# Substitutions in a minibinder against HI_1235

The target is the uncharacterized protein HI_1235 from Haemophilus influenzae.

Target sequence: NNQPQIKFTPLSISDEKGKVALDLNIALVPNPKFDLMHSGLYKQFKDFSINFDVNKETAISLLSKFVPENQKQDLVYRMDELIAEGEANGIIVNTDKTVTLTLALENNDLKLNGKPIPEEQLKVVLFILVMGGFGR

Starting binder sequence: GERVTRPFSLSAETQALIQIIMDASPGARYEFNPDLTYLPDDPNDVAYYAMLIAAADRLPLSILEFMFEGVRHAWRRWLRRNGLGPGARRRR

Backbone model:
Amino acid sequence: NNQPQIKFTPLSISDEKGKVALDLNIALVPNPKFDLMHSGLYKQFKDFSINFDVNKETAISLLSKFVPENQKQDLVYRMDELIAEGEANGIIVNTDKTVTLTLALENNDLKLNGKPIPEEQLKVVLFILVMGGFGR
Amino acid sequence: GERVTRPFSLSAETQALIQIIMDASPGARYEFNPDLTYLPDDPNDVAYYAMLIAAADRLPLSILEFMFEGVRHAWRRWLRRNGLGPGARRRR
């Protein structure tokens, strides 16, 4: 534990129906080596977990406050489309009330919802996290 | 050296967007429990601390932008009316 670490336990917005929450735990190993020309980027993390947990009714309620009445069905439809696509691609776990995404390091393997993730997807995730979004 | 735990703050842009959401939904509750630790006299920790801060600042904002993707035009118009449009640093 002499390495930098950041945690959110959690960052959330909630109402009577549920929550939209982000839990985050990222810690580096001592003296990490971020060399993009070589494999093993995930080996630079002592801990790595991101858990995004969304109650569907809560999310729609929060977002609908900013949507004109004639676009509110579009919001619901697009939410359903995103959920169906995410589930079909194995990105999210969909239940009746919630959508979850867990990206976590387990036994030196990075796993998405408990399943191994290809190194190319790891590079995309790290690019998003390190660069702070595209174009910046 | 002794490890340091510091308060972590989301970017001003992210905090403003969260406040807009909270103002529009008065029955909702906001919770943020961050912990940020590092070893301040290790130059490697300082460098990687900056990387972690940058990533941690961006993830909540990226999630908010993704959630609003389907209604992006209405959301951006609302933000502009309230002085918080894309790249909010440009107008007030």
């Amino acid at each position: 534990n002499n390495q930098p670490q950041i945690k959110f336990t959690p960052l959330s917005i909630s109402d009577e129906k549920g929550k939209v929450a982000l839990d985050l735990n990222i810690a580096l190993v001592p003296n990490p080596k971020f060399d993009l020309m070589h494999s093993g980027l995930y080996k630079q993390f002592k801990d790595f977990s991101i858990n995004f947990d969304v109650n569907k009714e809560t999310a729609i309620s929060l977002l609908s406050k900013f949507v004109p009445e004639n676009q509110k069905q579009d919001l619901v439809y697009r939410m359903d489309e995103l959920i169906a696509e995410g589930e079909a691609n194995g990105i999210i776990v969909n239940t009746d009330k919630t959508v979850t995404l867990t990206l976590a390091l387990e036994n030196n393997d990075l796993k998405l919802n408990g399943k191994p993730i290809p190194e190319e997807q790891l590079k995309v995730v790290l690019f998003i996290l390190v660069m702070g979004g595209f174009g910046r | 050296g002794e490890r340091v735990t510091r308060p972590f703050s989301l970017s001003a842009e992210t905090q403003a967007l969260i406040q807009i959401i909270m103002d529009a939904s008065p029955g909702a509750r906001y919770e943020f429990n961050p912990d940020l630790t590092y070893l301040p006299d290790d130059p490697n920790d300082v460098a990687y601390y900056a990387m972690l801060i940058a990533a941690a600042d961006r993830l909540p904002l990226s999630i908010l932008e993704f959630m609003f993707e389907g209604v992006r035009h209405a959301w951006r118009r609302w933000l502009r009316r309230n002085g918080l449009g894309p790249g909010a640093r440009r107008r007030r």

All structures and effects on binding described here are computed rather than measured.

## N44M and D45N

What do N44M and D45N, early in the binder's second helix, do to the starting design?

Prediction: Binding is expected to stay about the same. M44 gives up the asparagine's hydrogen bond to target N31, while N45 rests against target P4 as the aspartate does. Neither that bond nor the negative charge seems essential. The starting design is retained.

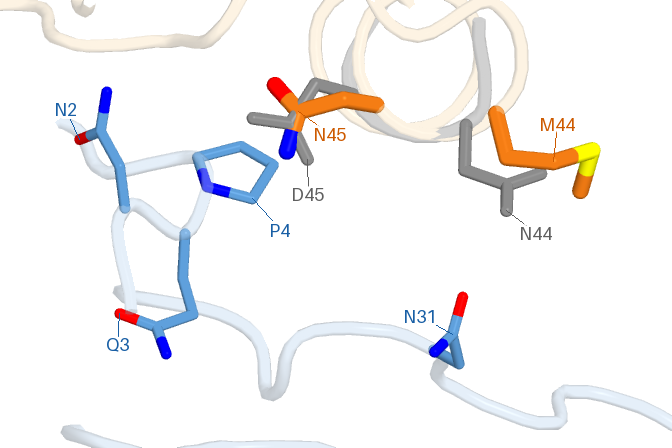
Close-up of D45N and N44M, with old side chains in gray, new ones in orange, and target N2, Q3, P4 and N31 in blue. Dashes in these pictures mark polar contacts in a single prediction; only those that persist from model to model count as bonds in the text.

## A28L, R58I and L59I

How does the binder fare with A28L in a loop, plus R58I and L59I in the second helix?

Prediction: The combination is computed to be neutral and is set aside. The larger L28 reaches target I13, D15 and L62. I58 trades a hydrogen bond to the backbone of target G132 for wider packing, and I59 meets target L24 instead of L22, I50 and L129. Gains and losses may cancel.

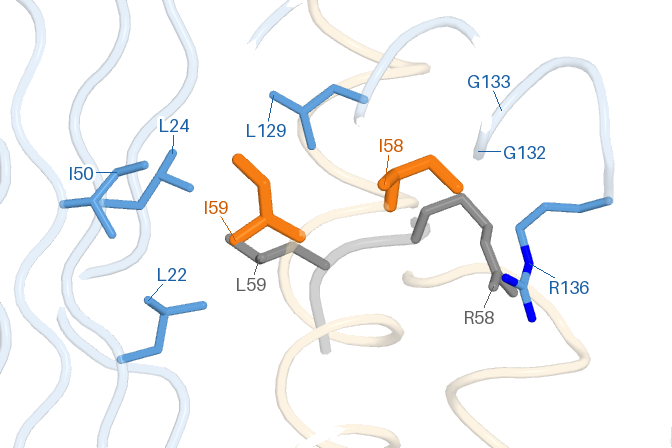
R58I and L59I with target L22, L24, I50, L129, G132, G133 and R136.

## Y30F and F66I

What follows from Y30F in the binder's second strand and F66I in its second helix?

Prediction: The pair is predicted to diminish binding and is dropped. F30 still touches target L11 but lacks the tyrosine hydroxyl, while the shorter I66 nearly loses contact with target L82. Poorer hydrophobic packing is a plausible cause, though either substitution could be responsible.

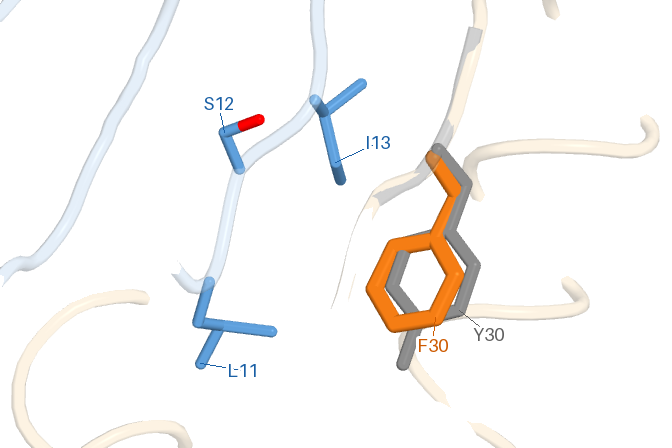
Y30F with target L11, S12 and I13.

## I21L and Y30F

What if Y30F comes with I21L, in the first helix?

Prediction: This design is expected to be a far weaker binder, so the starting design stays. There, binder I21 lies against target L62 and F66. The variant cannot be placed reliably on the target, so its contacts offer no explanation. Y30F is shared with the previous design, but its effect cannot be separated from that of leucine's different branching.

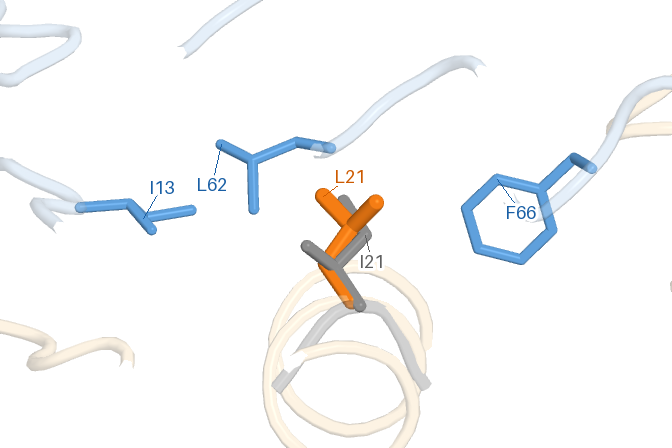
I21L with target I13, L62 and F66.

## A54W and F68L

How do A54W and F68L, both in the second helix, affect binding?

Prediction: Little change is computed, and neither is kept. W54 reaches target V130 and M131, where alanine has no lasting contact. The smaller L68 retains target L63 but lets go of target F66, so hydrophobic surface buried at one site may offset that lost at the other.

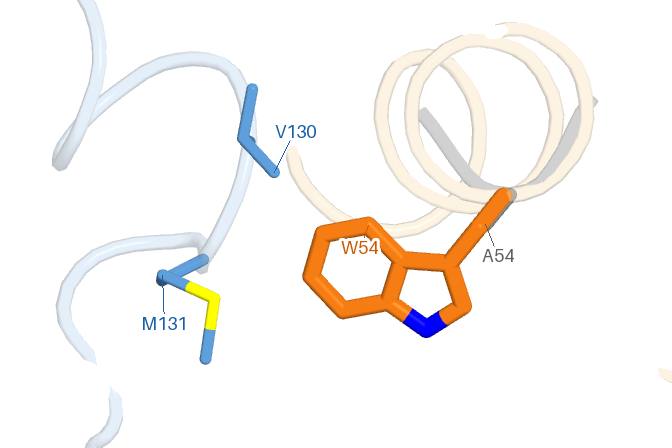
A54W with target V130 and M131.

## E31N and T37Q

What happens when the second strand carries E31N and T37Q?

Prediction: The design is expected to bind about as well as the start, which remains the best design so far. N31 loses the glutamate's packing against target P10, but binder positions 31 and 37 keep their backbone hydrogen bonds to target S12 and Q5, respectively. Strands pair through main-chain atoms, which probably explains the tolerance.

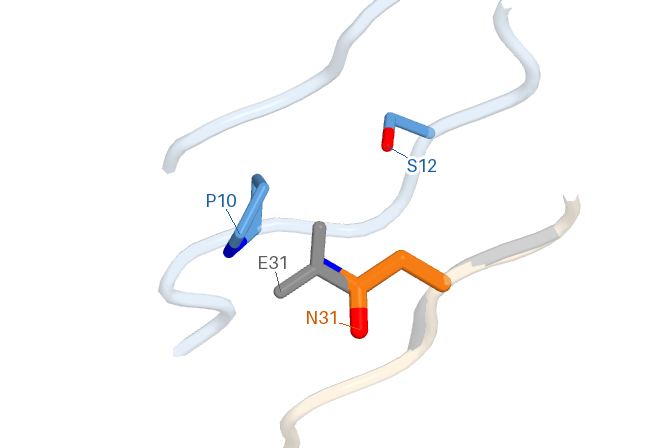
E31N with target P10 and S12.

## I20R and G70I

What is the effect of I20R in the first helix together with G70I in the second?

Prediction: These substitutions are predicted to boost binding, and both carry forward in the best design so far. Binder G70 only grazes target R78, whereas I70 settles against target L63, R78 and L82. R20 largely withdraws from target F66. Isoleucine plausibly fills a gap and steadies the helix better than glycine, although its contribution is not isolated.

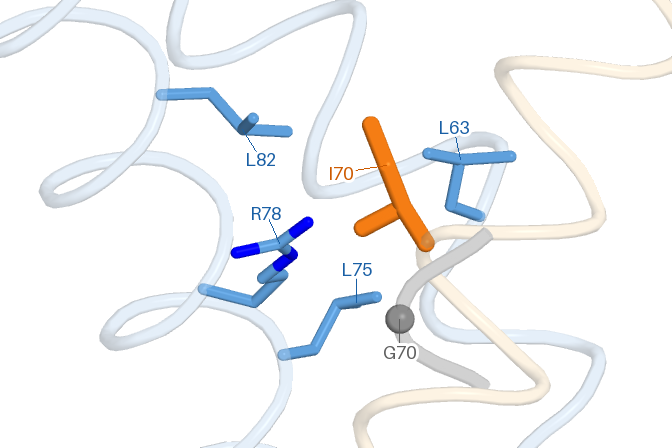
G70I with target L63, L75, R78 and L82.

## S25N, D35L and Y49V

How does this new design respond to S25N in a loop, D35L in the second strand and Y49V in the second helix?

Prediction: A far stronger binder is expected, and all three join the best design so far. Where serine makes only glancing contact, N25 hydrogen-bonds to target K65 and the backbone of target L62. L35 preserves the backbone pairing with target K7 and adds packing, presumably along the lysine's hydrocarbon stem. Binder position 49 has no persistent target contact before or after, so any effect there is probably indirect. The gain belongs to the set.

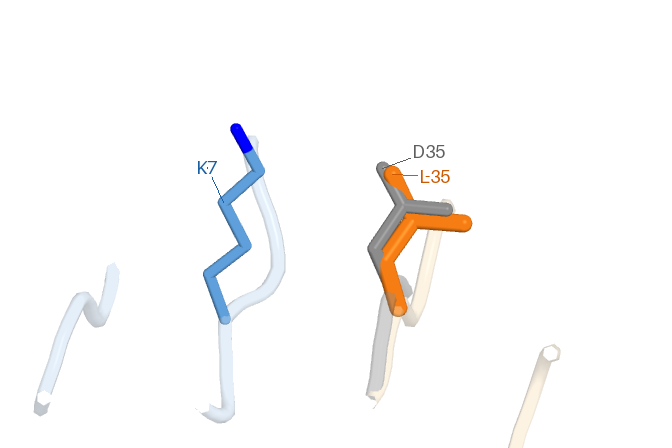
D35L with target K7.

## F32Q and R58Y

What comes of adding F32Q in the second strand and R58Y in the second helix?

Prediction: The pair is computed to be slightly unfavorable and is left out. Binder F32 covers target F8 and L11, a hydrophobic patch that polar Q32 hardly reaches. Y58 extends the arginine's contact with target G132 to I128, L129, G133 and R136, which may partly compensate.

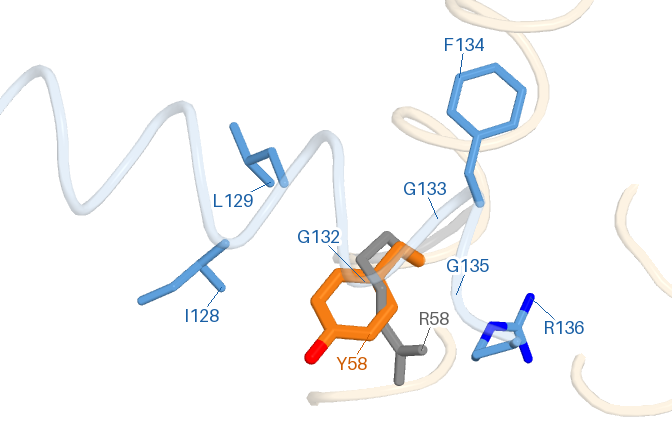
R58Y with target I128, L129 and G132 through R136.

## R3P and Y48D

Where do R3P, near the binder's N-terminus, and Y48D, in its second helix, leave binding?

Prediction: It is expected to be essentially unchanged, and neither is adopted. P3 loses the arginine's contact with target N2. D48 still meets target L28 and P32, but gives up target F34 and the hydrogen bond to the P32 backbone. The contacts do not explain why a charge is tolerated on this nonpolar patch.

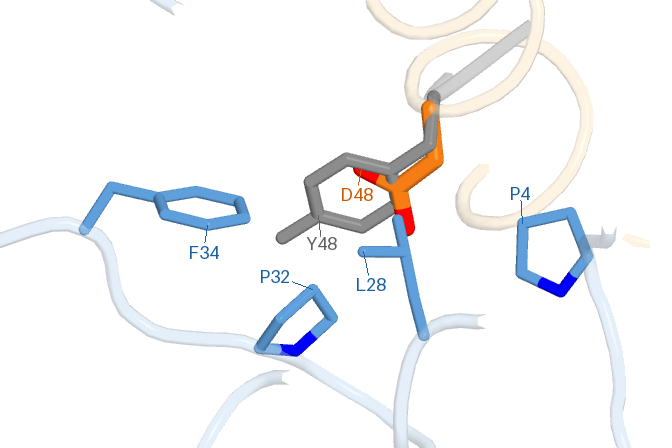
Y48D with target P4, L28, P32 and F34.

## P34F, D45R and M67I

What about P34F in the second strand, with D45R and M67I in the second helix?

Prediction: Together they are predicted to diminish binding greatly, and they are discarded. In the best design so far, binder P34 skims target K7 and F8, D45 touches target P4, and M67 touches target L63. No dependable arrangement emerges for the variant. A bulky ring replacing proline might disturb the strand, but any of the three could contribute.

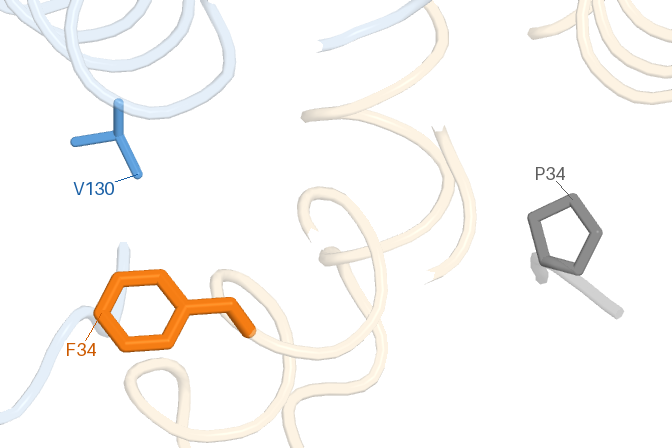
P34F with target V130, the old binder overlaid on the new pose.

## L35E, L36A and Y48I

How do L35E and L36A in the second strand combine with Y48I in the second helix?

Prediction: Their computed effect is negligible, so the best design so far stands. E35 keeps its contacts with target K7 and adds a salt bridge, while A36 loses most of the leucine's packing against target I6. I48 retains target P32, without the hydrogen bond, and exchanges target L28 and F34 for P4. The charge pair may balance the smaller side chains.

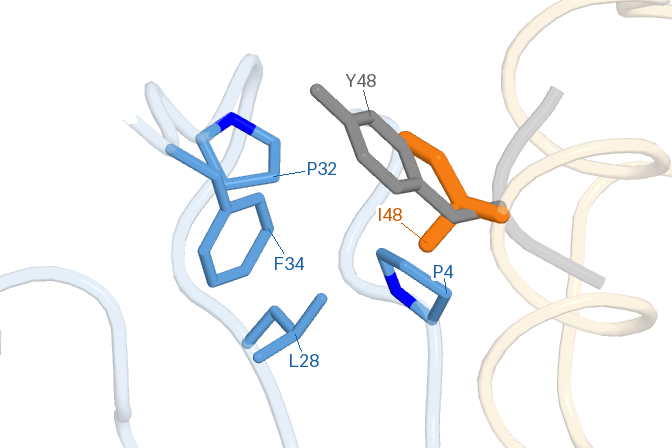
Y48I with target P4, L28, P32 and F34.

## R3K, A24F and W78S

What results from R3K near the N-terminus, A24F in the first helix and W78S in the second?

Prediction: Comparable binding is expected, and none carries forward. K3 loosens the contact with target N2. F24 touches target K65 and F66, just as alanine does, and S78 stays against target Q71 while adding a hydrogen bond to it. Both helical sites seem to accept very different sizes.

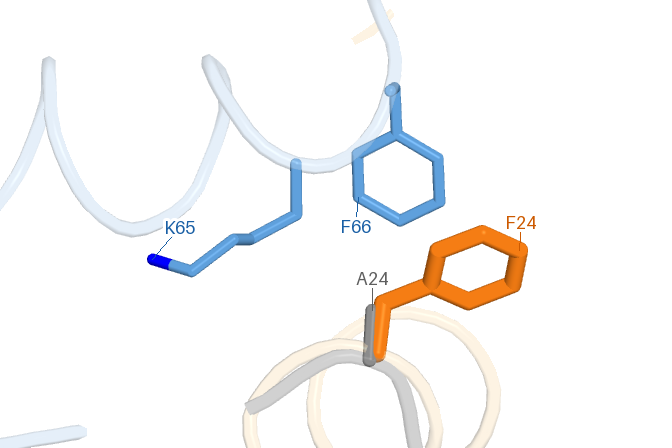
A24F with target K65 and F66.

## L39D and W75R

What do L39D, in the loop after the second strand, and W75R, in the second helix, do?

Prediction: They are computed to be slightly favorable, and both are kept. D39 turns a marginal contact with target N2 into packing and a hydrogen bond, suiting that polar amide. R75 surrenders the tryptophan's hydrogen bond to the target F66 backbone and most of its packing against target V67, P68 and Q71. Meanwhile, binder W78 gains a hydrogen bond to the backbone of target N70, and binder R81 reaches target D74. Either site could supply the small gain.

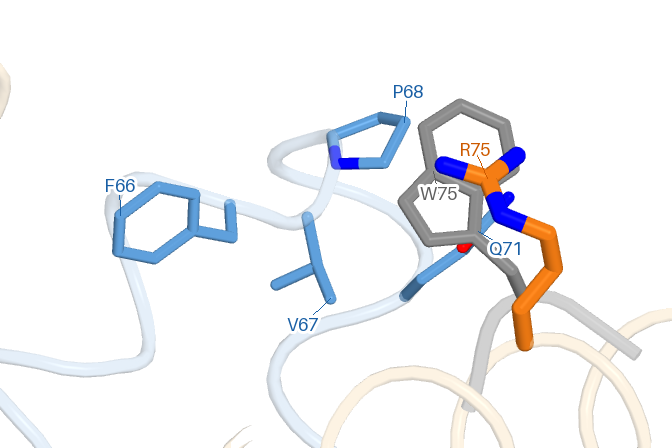
W75R with target F66, V67, P68 and Q71.

## The overall best design

The best design carries I20R, S25N, D35L, L39D, Y49V, G70I and W75R. It is expected to be a far stronger binder than the start, and its interface is modelled with confidence.

Final sequence: GERVTRPFSLSAETQALIQRIMDANPGARYEFNPLLTYDPDDPNDVAYVAMLIAAADRLPLSILEFMFEIVRHARRRWLRRNGLGPGARRRR

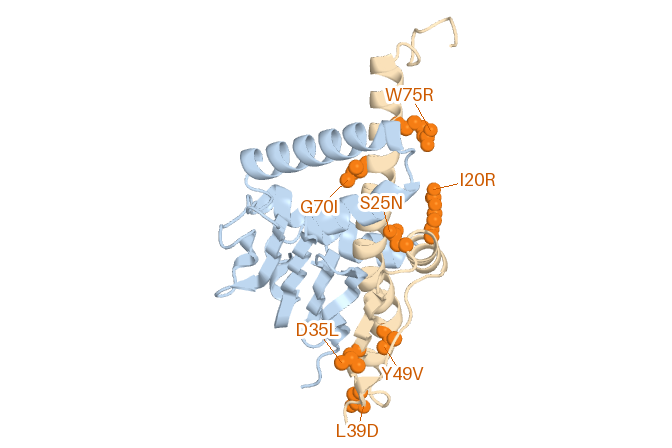
The whole final complex, with the target pale blue, the binder pale orange and side chains that differ from the start as orange spheres.

## What does this target want from a binder?

The predictions favor a binder strand, positions 29 to 37, whose backbone pairs with the target between Q5 and S14. Its side chains can vary at 31 and 37, while Y30 and F32 cover target L11. At binder position 35, leucine or glutamate can lie along target K7.

They also favor hydrophobic helical faces: binder I21 against target L62 and F66, L52 against target I6 and L28, L59 and I63 against target L22, and F66 and I70 against target L82. Polar groups suit the edges, with binder N25 hydrogen-bonding to target L62 and K65, and D39 to target N2.

Extra bulk at binder positions 24, 54 or 58 brings no net predicted gain in the combinations tried. The predictions argue against Y30F with F66I, mildly against F32Q with R58Y, and strongly against I21L with Y30F or the trio P34F, D45R and M67I. Because every design changes several residues, these preferences apply more firmly to combinations than to single substitutions.